# Tuning a minibinder against a Bipolaris Ecp2-like protein

The starting design is a helical, 89-residue minibinder aimed at an Ecp2 effector protein-like domain-containing protein from Bipolaris. All structures and outcomes here are computed rather than measured, so real binding may differ.

Target sequence: MRFSTPVIVASLAASAVAAPTSPAPRSMLEKRLNYCGATTFINNSSGGSPWIADCQTLFDRIAGDGSWFVEPQQKRIASWGTCEFGARTVNNVITTIGNEDVRDLTRDAIARFAWQGRVGASGIVDCGPQQNVKVWWGVYHT

Starting design: NVFDAKAVLKNLDEALKNFLGQELIDYIEESPNPKLKRAYRRFKRKVKKLAKEVEKSGLSKDEKYRKFMKELFKLYEKMMDELREIEAQ

In silico complex, binder last:
Amino acid sequence: MRFSTPVIVASLAASAVAAPTSPAPRSMLEKRLNYCGATTFINNSSGGSPWIADCQTLFDRIAGDGSWFVEPQQKRIASWGTCEFGARTVNNVITTIGNEDVRDLTRDAIARFAWQGRVGASGIVDCGPQQNVKVWWGVYHT
Amino acid sequence: NVFDAKAVLKNLDEALKNFLGQELIDYIEESPNPKLKRAYRRFKRKVKKLAKEVEKSGLSKDEKYRKFMKELFKLYEKMMDELREIEAQ
């Protein structure tokens, strides 16, 4: 077979505006530190939002190879001072989120939505071994 | 979210494909190291046992699903540890 349909090729070309590089393949067996992939971001920064310094400390403290189950009921995954990272599944299902997912989302929230020394954020991220379970996550005041 | 032990047991390979992903299963099954396949077969036996135990538990449907999934994730992590140890040899 010499080529794929033009529509598929055109769609991929249009979608790849930023020149993404394929990283070297990781070992299929490498210990997973991330269970999540694509996320949306909603800016929730306000005067009631946590201090960035507390969210940065939360980020620093949760380095490691741990994970948490995420369930339909809202769960505090991690917190420090004024800052809480919490999550729930969108549907009545269970999945996992890893330390590096929480770190990535918290760091990205700060980078995107820092406002007057505070940050608030939320979104929907795909998590689990196949990254096919939607999770509502948030960075908010404890 | 419905736990159905009969469906899990009847369609185990398809359920595990959806949970683990075809890439990992292919890696294990195509490996020249037979210890990987043996570890995967042990994992499958444990998942079958788990499904039967959860079904008999007397828990509500939601509680059965939660218990099955949480224990399944634990079995998965243990299998992955075994696979990593095998490849480190």
């Amino acid at each position: 077979m010499r080529f794929s349909t033009p529509v598929i090729v055109a769609s991929l070309a249009a979608s790849a505006v930023a020149a993404p590089t394929s990283p070297a393949p990781r070992s299929m067996l490498e210990k997973r530190l991330n269970y999540c992939g694509a996320t949306t971001f909603i800016n929730n920064s306000s005067g009631g939002s946590p201090w960035i310094a507390d969210c940065q400390t939360l980020f620093d403290r949760i380095a490691g190879d741990g994970s948490w189950f995420v369930e339909p009921q809202q769960k505090r995954i991690a917190s420090w001072g004024t800052c809480e990272f919490g999550a729930r599944t969108v549907n009545n299902v269970i999945t996992t989120i890893g330390n590096e997912d929480v770190r990535d989302l918290t760091r990205d929230a700060i980078a995107r939505f820092a406002w007057q020394g505070r940050v608030g954020a939320s979104g929907i991220v795909d998590c689990g071994p196949q990254q096919n379970v939607k999770v509502w996550w948030g960075v908010y005041h404890t | 979210n419905v736990f159905d032990a009969k469906a899990v047991l009847k369609n185990l390979d398809e359920a595990l494909k959806n949970f683990l992903g075809q890439e990992l299963i292919d890696y294990i099954e195509e490996s020249p190291n037979p210890k990987l396949k043996r570890a995967y077969r042990r994992f499958k036996r444990k998942v079958k046992k788990l499904a039967k135990e959860v079904e008999k538990s007397g828990l509500s449907k939601d509680e059965k699903y939660r218990k099955f999934m949480k224990e399944l994730f634990k079995l998965y992590e243990k299998m992955m540890d075994e696979l990593r140890e095998i490849e480190a040899q």

The binder's fifth helix supplies most of the interface. Its Y65, R66, M69, K70 and F73 lie against a patch of strands and loops around target F69 and I94. Further along, E77 hydrogen bonds to target Y35, while M80, L83, R84 and E87 gather around target L29, on a helix. From the binder's third helix, L24 and Y27 meet target M28, and from the second, F19 rests on target P129.

Residues belong to the binder unless marked as the target's. Each variant is built from, and compared with, the best design so far, called the parent.

1. V2S+L36F+F73I changes a loop residue and a fourth-helix residue, neither in steady contact, along with F73, which presses against target F69, T95, T96 and P129. Is this a gain or a loss for binding? Prediction: seemingly a loss. No reliable bound arrangement emerges. Removing the ring is a plausible cause, but the three mutations cannot be separated here.

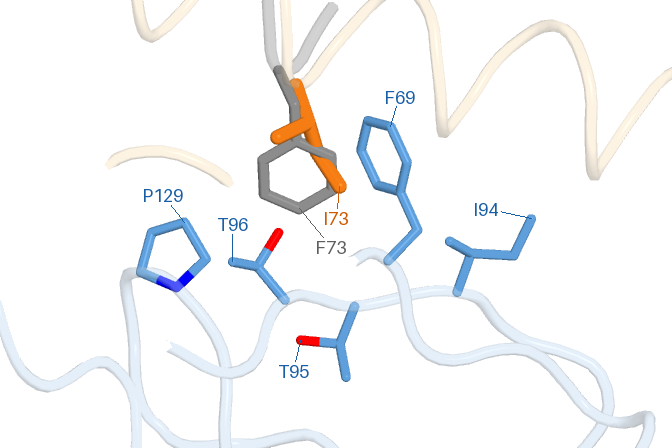
F73I beside target F69, I94, T95, T96 and P129, with the old side chain gray, the new one orange and target residues blue. Dashes in these pictures mark polar contacts in a single prediction; some don't hold up in repeat predictions, and the text doesn't count them.

2. F73I alone trades that same ring for a smaller, branched side chain. Quick check: gain, loss, or wash? Prediction: loss. Again the binder cannot be placed with confidence. In the starting background, isoleucine may cover too little of the target's strands to hold the binder there.

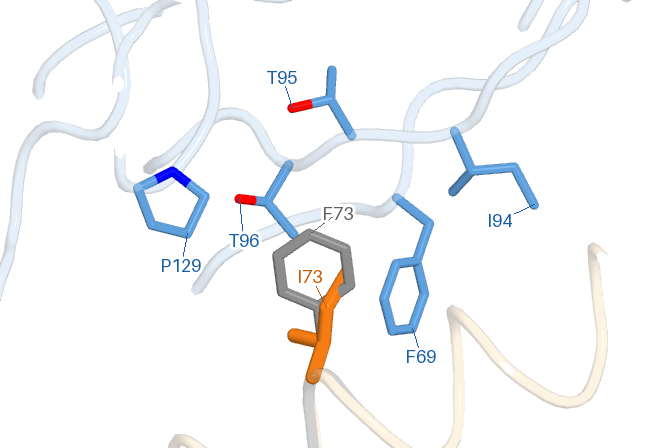
F73I laid onto the parent's pose, near target F69, I94, T95, T96 and P129.

3. E23F+K70S+F73Y adds a hydroxyl to the ring at 73 and replaces two charged residues. E23, in the third helix, grazes target M28, while K70 lies against target F69 and forms a salt bridge with target E71. Is this an improvement or a regression? Prediction: a large regression. There is no dependable pose to inspect, though losing the salt bridge or burying a hydroxyl could each be costly.

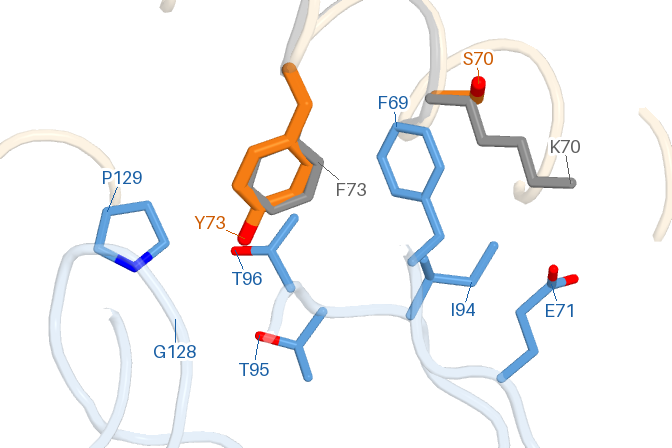
F73Y and K70S laid onto the parent's pose, with target residues including F69, E71 and P129.

4. L20M alters a second-helix residue whose backbone hydrogen bonds to target Q130. Does it hurt binding? Prediction: no, it helps, and this variant becomes the parent. M20 only brushes target P129 and Q130. Elsewhere, E23 settles against target M28, and E77 loses its hydrogen bond to target Y35. These contacts do not readily explain the gain.

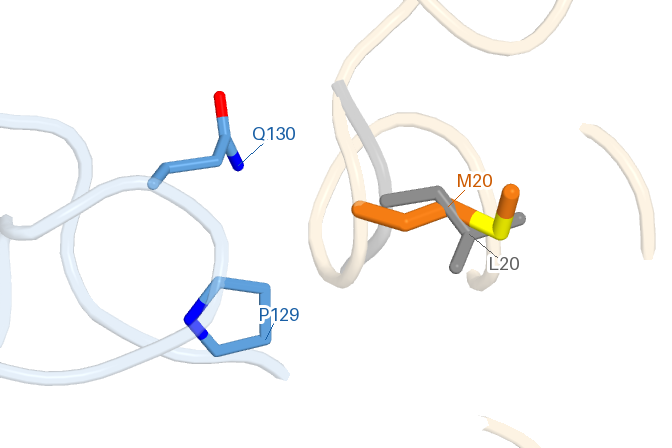
L20M near target P129 and Q130, with the old binder laid onto the new pose.

5. D62E+F73I+R84Y falls entirely in the fifth helix. D62 has no steady contact, F73 covers its patch around target F69, and R84 touches target L29 and K31, hydrogen bonding to the former's backbone. Would you call this a gain or a loss? Prediction: seemingly a gain, and all three mutations carry forward. E62 makes no lasting contact, I73 keeps target F69, T95 and T96, and Y84 meets target E30. E77 now hydrogen bonds to target Y35 and S67. Removing a positive charge near target K31 may help, though no mutation is isolated. F73I, harmful alone in the starting design, is at least tolerated in this company.

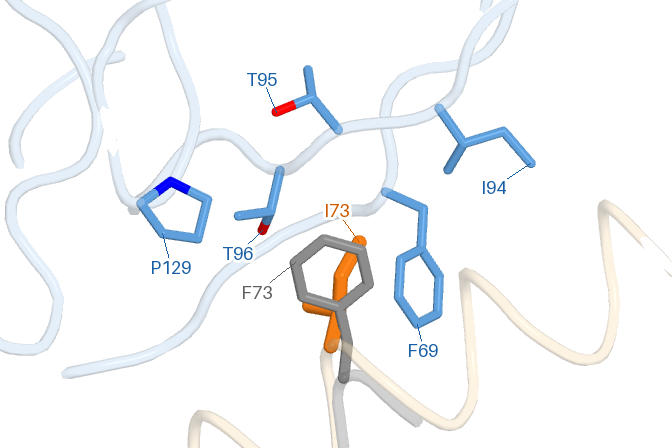
F73I among target F69, I94, T95, T96 and P129.

6. M20T+Y27D changes the methionine skimming target P129 and Q130 and the tyrosine resting on target M28 and L29. Gain, loss, or wash? Prediction: loss. T20 keeps the same faint contacts, while D27 exchanges the ring's packing for a salt bridge with target K31. L83 and E87 lose target L29, and D81 comes near the like-charged target D65. The new charge pair probably cannot repay the lost nonpolar contact.

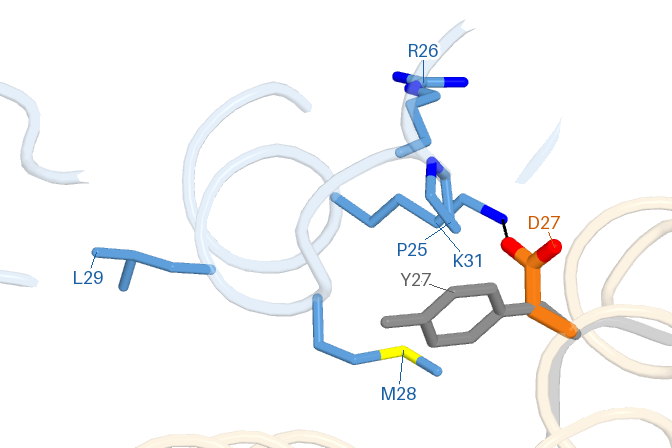
Y27D near target P25, R26, M28, L29 and K31.

7. Y65V shortens a fifth-helix residue that lies against target V93 and I94 and hydrogen bonds to the latter's backbone. Is it an improvement or a regression over the parent? Prediction: a large regression. V65 has no steady contact, and N18 loses its backbone hydrogen bond to target Q130. Valine apparently lacks the reach this site needs, and it has no hydroxyl to offer the target's backbone.

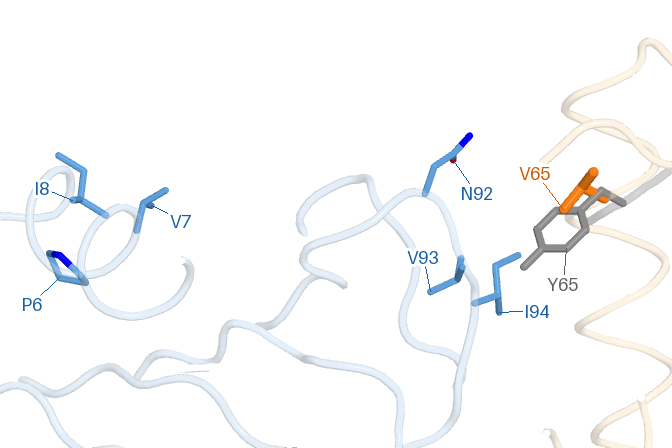
Y65V with target residues including N92, V93 and I94.

8. D4I+M20Y+Y27V changes a loop residue with no steady contact, enlarges the light contact at 20, and shrinks the side chain covering target M28 and L29. Does it hurt binding? Prediction: yes, badly. No convincing complex forms. Both variants that remove Y27 fare worse, suggesting that its ring matters, but both also change position 20.

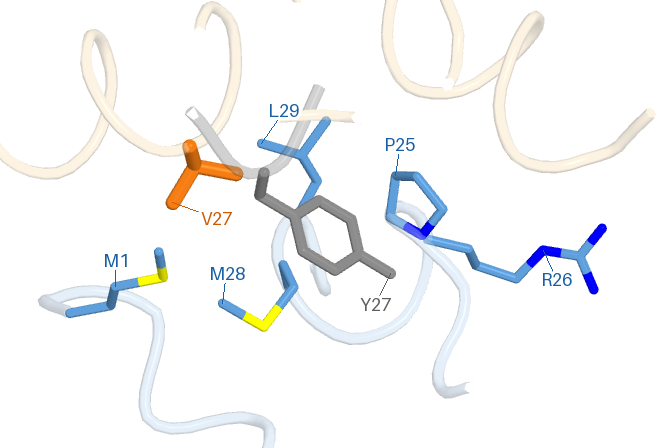
Y27V with target residues including P25, M28 and L29.

9. F68Y+I73R+E87M alters the fifth helix, where F68 has no steady contact, I73 sits on target F69, T95 and T96, and E87 leans on target L29. Is this a gain or a loss, in your view? Prediction: seemingly a large loss. The binder finds no trustworthy pose. Forcing a long, charged arginine onto an uncharged patch is a likely cause, although the other mutations may contribute.

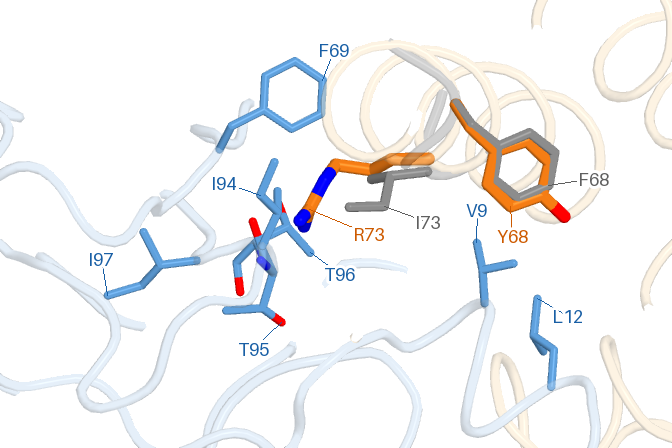
I73R and F68Y laid onto the parent's pose, with target residues including F69, I94, T95 and T96.

10. L36F+K74I pairs a fourth-helix position lacking steady contact with a fifth-helix lysine that touches target F69. Quick check: gain, loss, or wash? Prediction: gain, and the pair joins the parent. F36 reaches target L29, and I74 stays against target F69. The larger ring plausibly fills a gap, while isoleucine offers an aromatic neighbor a nonpolar surface without lysine's charge. Either or both could be responsible.

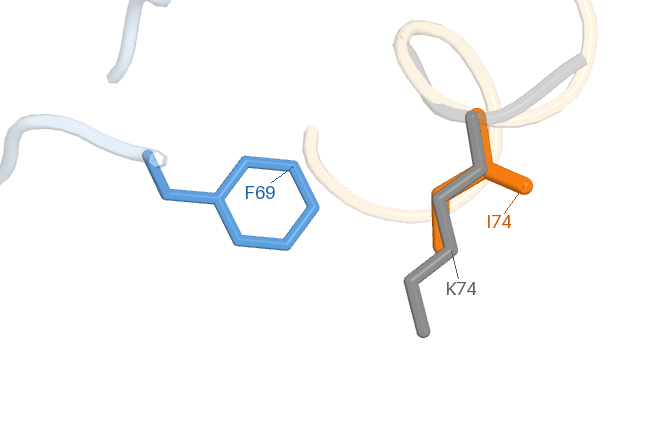
K74I beside target F69.

11. A88K replaces an alanine near the end of the fifth helix that has no steady target contact. In terms of binding, is it an improvement or a regression? Prediction: an improvement, so it is kept. K88 makes no lasting contact either, although E77 now also touches target L33. Any benefit seems indirect, and the contacts leave its cause unclear.

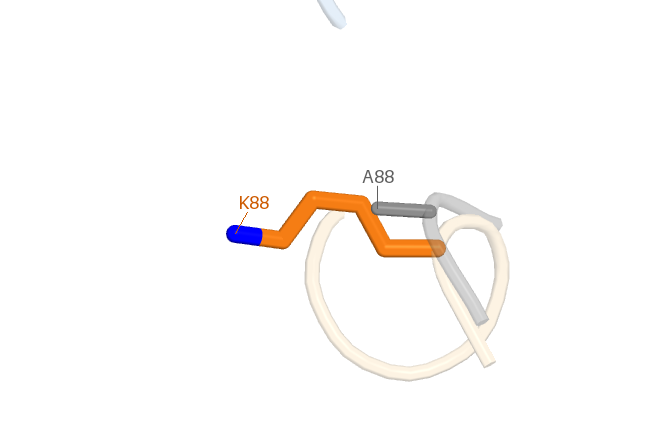
A88K, with no target residue close enough to draw.

12. I74W puts a bulky double ring where isoleucine meets target F69. Does it hurt binding? Prediction: yes, it does. The pose shifts, and W74 has no steady partner. Since lysine and isoleucine both make contact from here, tryptophan may simply be too large for the space.

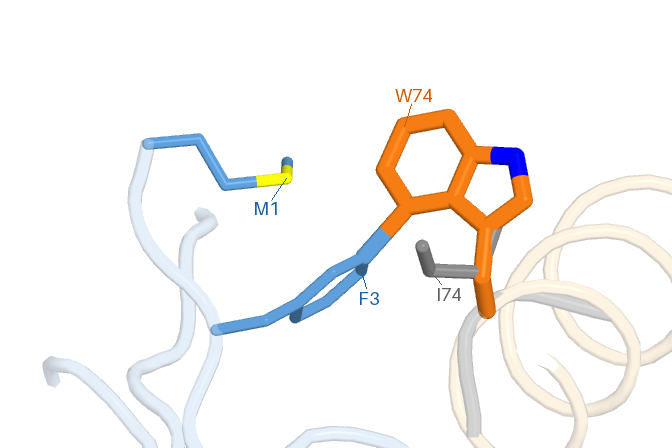
I74W with target M1 and F3, the old binder laid onto the new pose.

13. N1S changes the binder's first residue, which only grazes target N92 and V93. Would you expect a gain or a loss? Prediction: seemingly neither; a wash, and the parent stays. S1 brushes the same loop residues, suggesting that either small polar side chain serves at this edge.

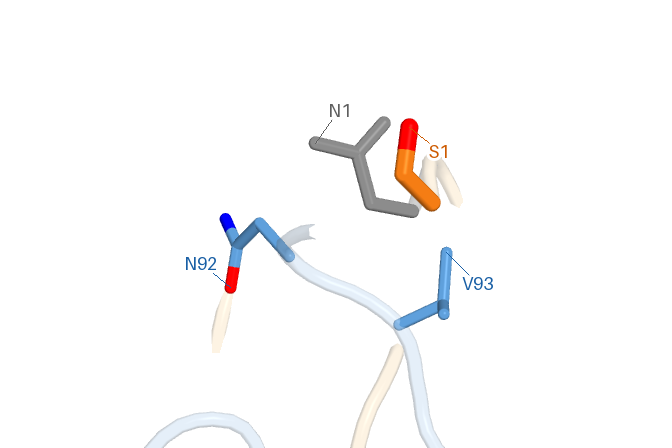
N1S near target N92 and V93, with the old binder laid onto the new pose.

14. V8I+S57E+Y84R changes a first-helix residue and a loop residue, neither in steady contact, plus Y84, which by now lies against target L29, E30 and R32. Improvement or regression? Prediction: a large regression. I8 and E57 remain off the interface, while R84 hydrogen bonds to the backbone of target L29 and touches target K31. The pose shifts, separating K70 from target I94, I73 from target T96, and Y76 from target Y35. Position 84 is the natural suspect, as the only mutated site in contact.

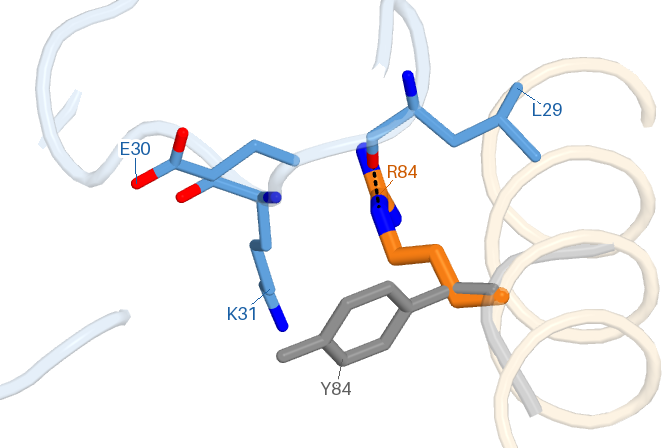
Y84R near target L29, E30 and K31, with the old binder laid onto the new pose.

15. F19R replaces the second-helix ring resting on target P129. Gain, loss, or wash? Prediction: a large loss. The binder can no longer be placed reliably. Aromatic faces stack well against proline, and a flexible, charged arginine is probably a poor substitute.

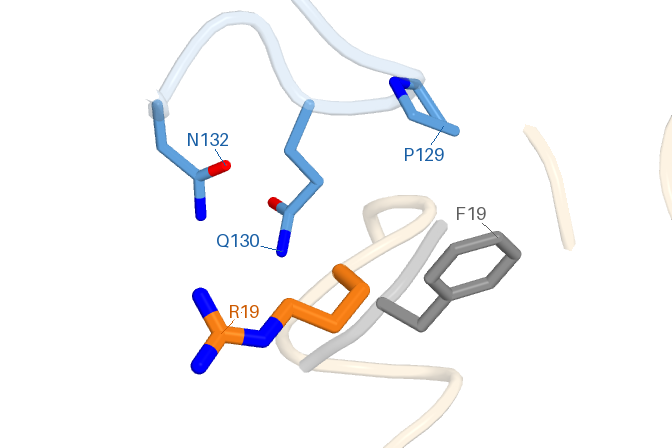
F19R laid onto the parent's pose, near target P129, Q130 and N132.

16. Y84R alone takes away the ring that touches target L29, E30 and R32. Does it hurt binding? Prediction: yes, severely. R84 regains its hydrogen bond to the backbone of target L29, but Y65 loses its own to target I94. I73 also leaves target T96, and Y76 leaves target Y35. This mutation is enough for a large predicted loss, perhaps because a neutral ring suits the neighborhood of target K31 and R32 better than another positive charge does.

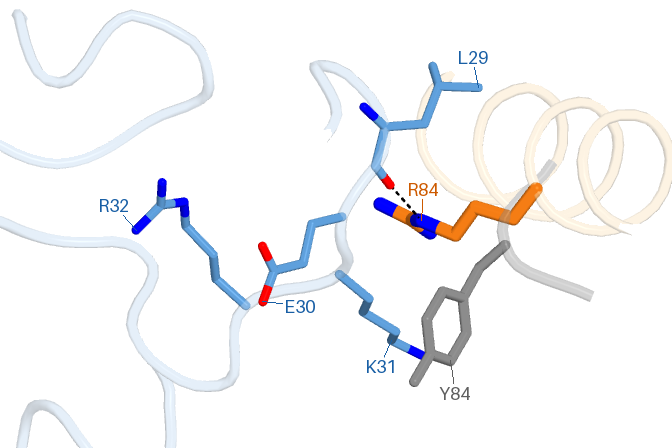
Y84R beside target L29, E30, K31 and R32.

The best design overall is variant 11, carrying L20M+L36F+D62E+F73I+K74I+R84Y+A88K. It is predicted to bind far better than the starting design, with a confidently modelled interface.

Final design: NVFDAKAVLKNLDEALKNFMGQELIDYIEESPNPKFKRAYRRFKRKVKKLAKEVEKSGLSKEEKYRKFMKELIILYEKMMDELYEIEKQ

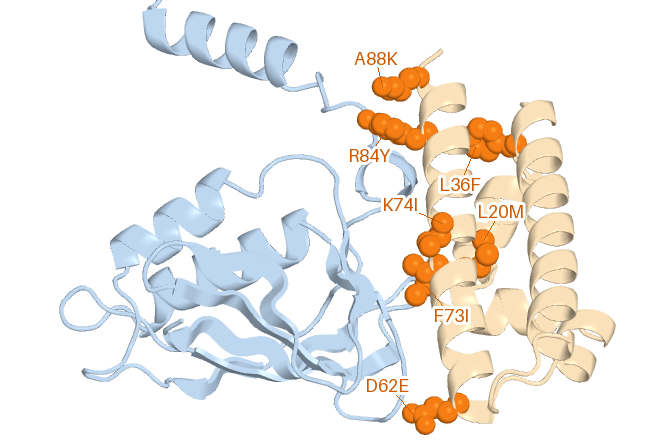
The final complex, with the target pale blue, the binder pale orange and side chains that differ from the start as orange spheres.

So what does this target want? The predictions favor aromatic side chains at three binder positions, each supported by a single mutation: F19 on target P129, Y65 on target V93 and I94, and Y84 across target L29, E30 and R32. They also favor rings around target L29, from Y27 and F36, though that evidence comes from combined mutations. Against target F69, the best design uses compact nonpolar residues at 73 and 74, with isoleucine at 73 depending on its background. Polar contacts accompany this packing: K70 pairs with target E71, D81 pairs with target R32, and E77 hydrogen bonds to target Y35 and S67.

The predictions argue against arginine at 19, 84 and probably 73, a short side chain at 65, and tryptophan at 74. On this surface, giving up a well-seated ring for a new salt bridge or hydrogen bond is expected to be a poor trade.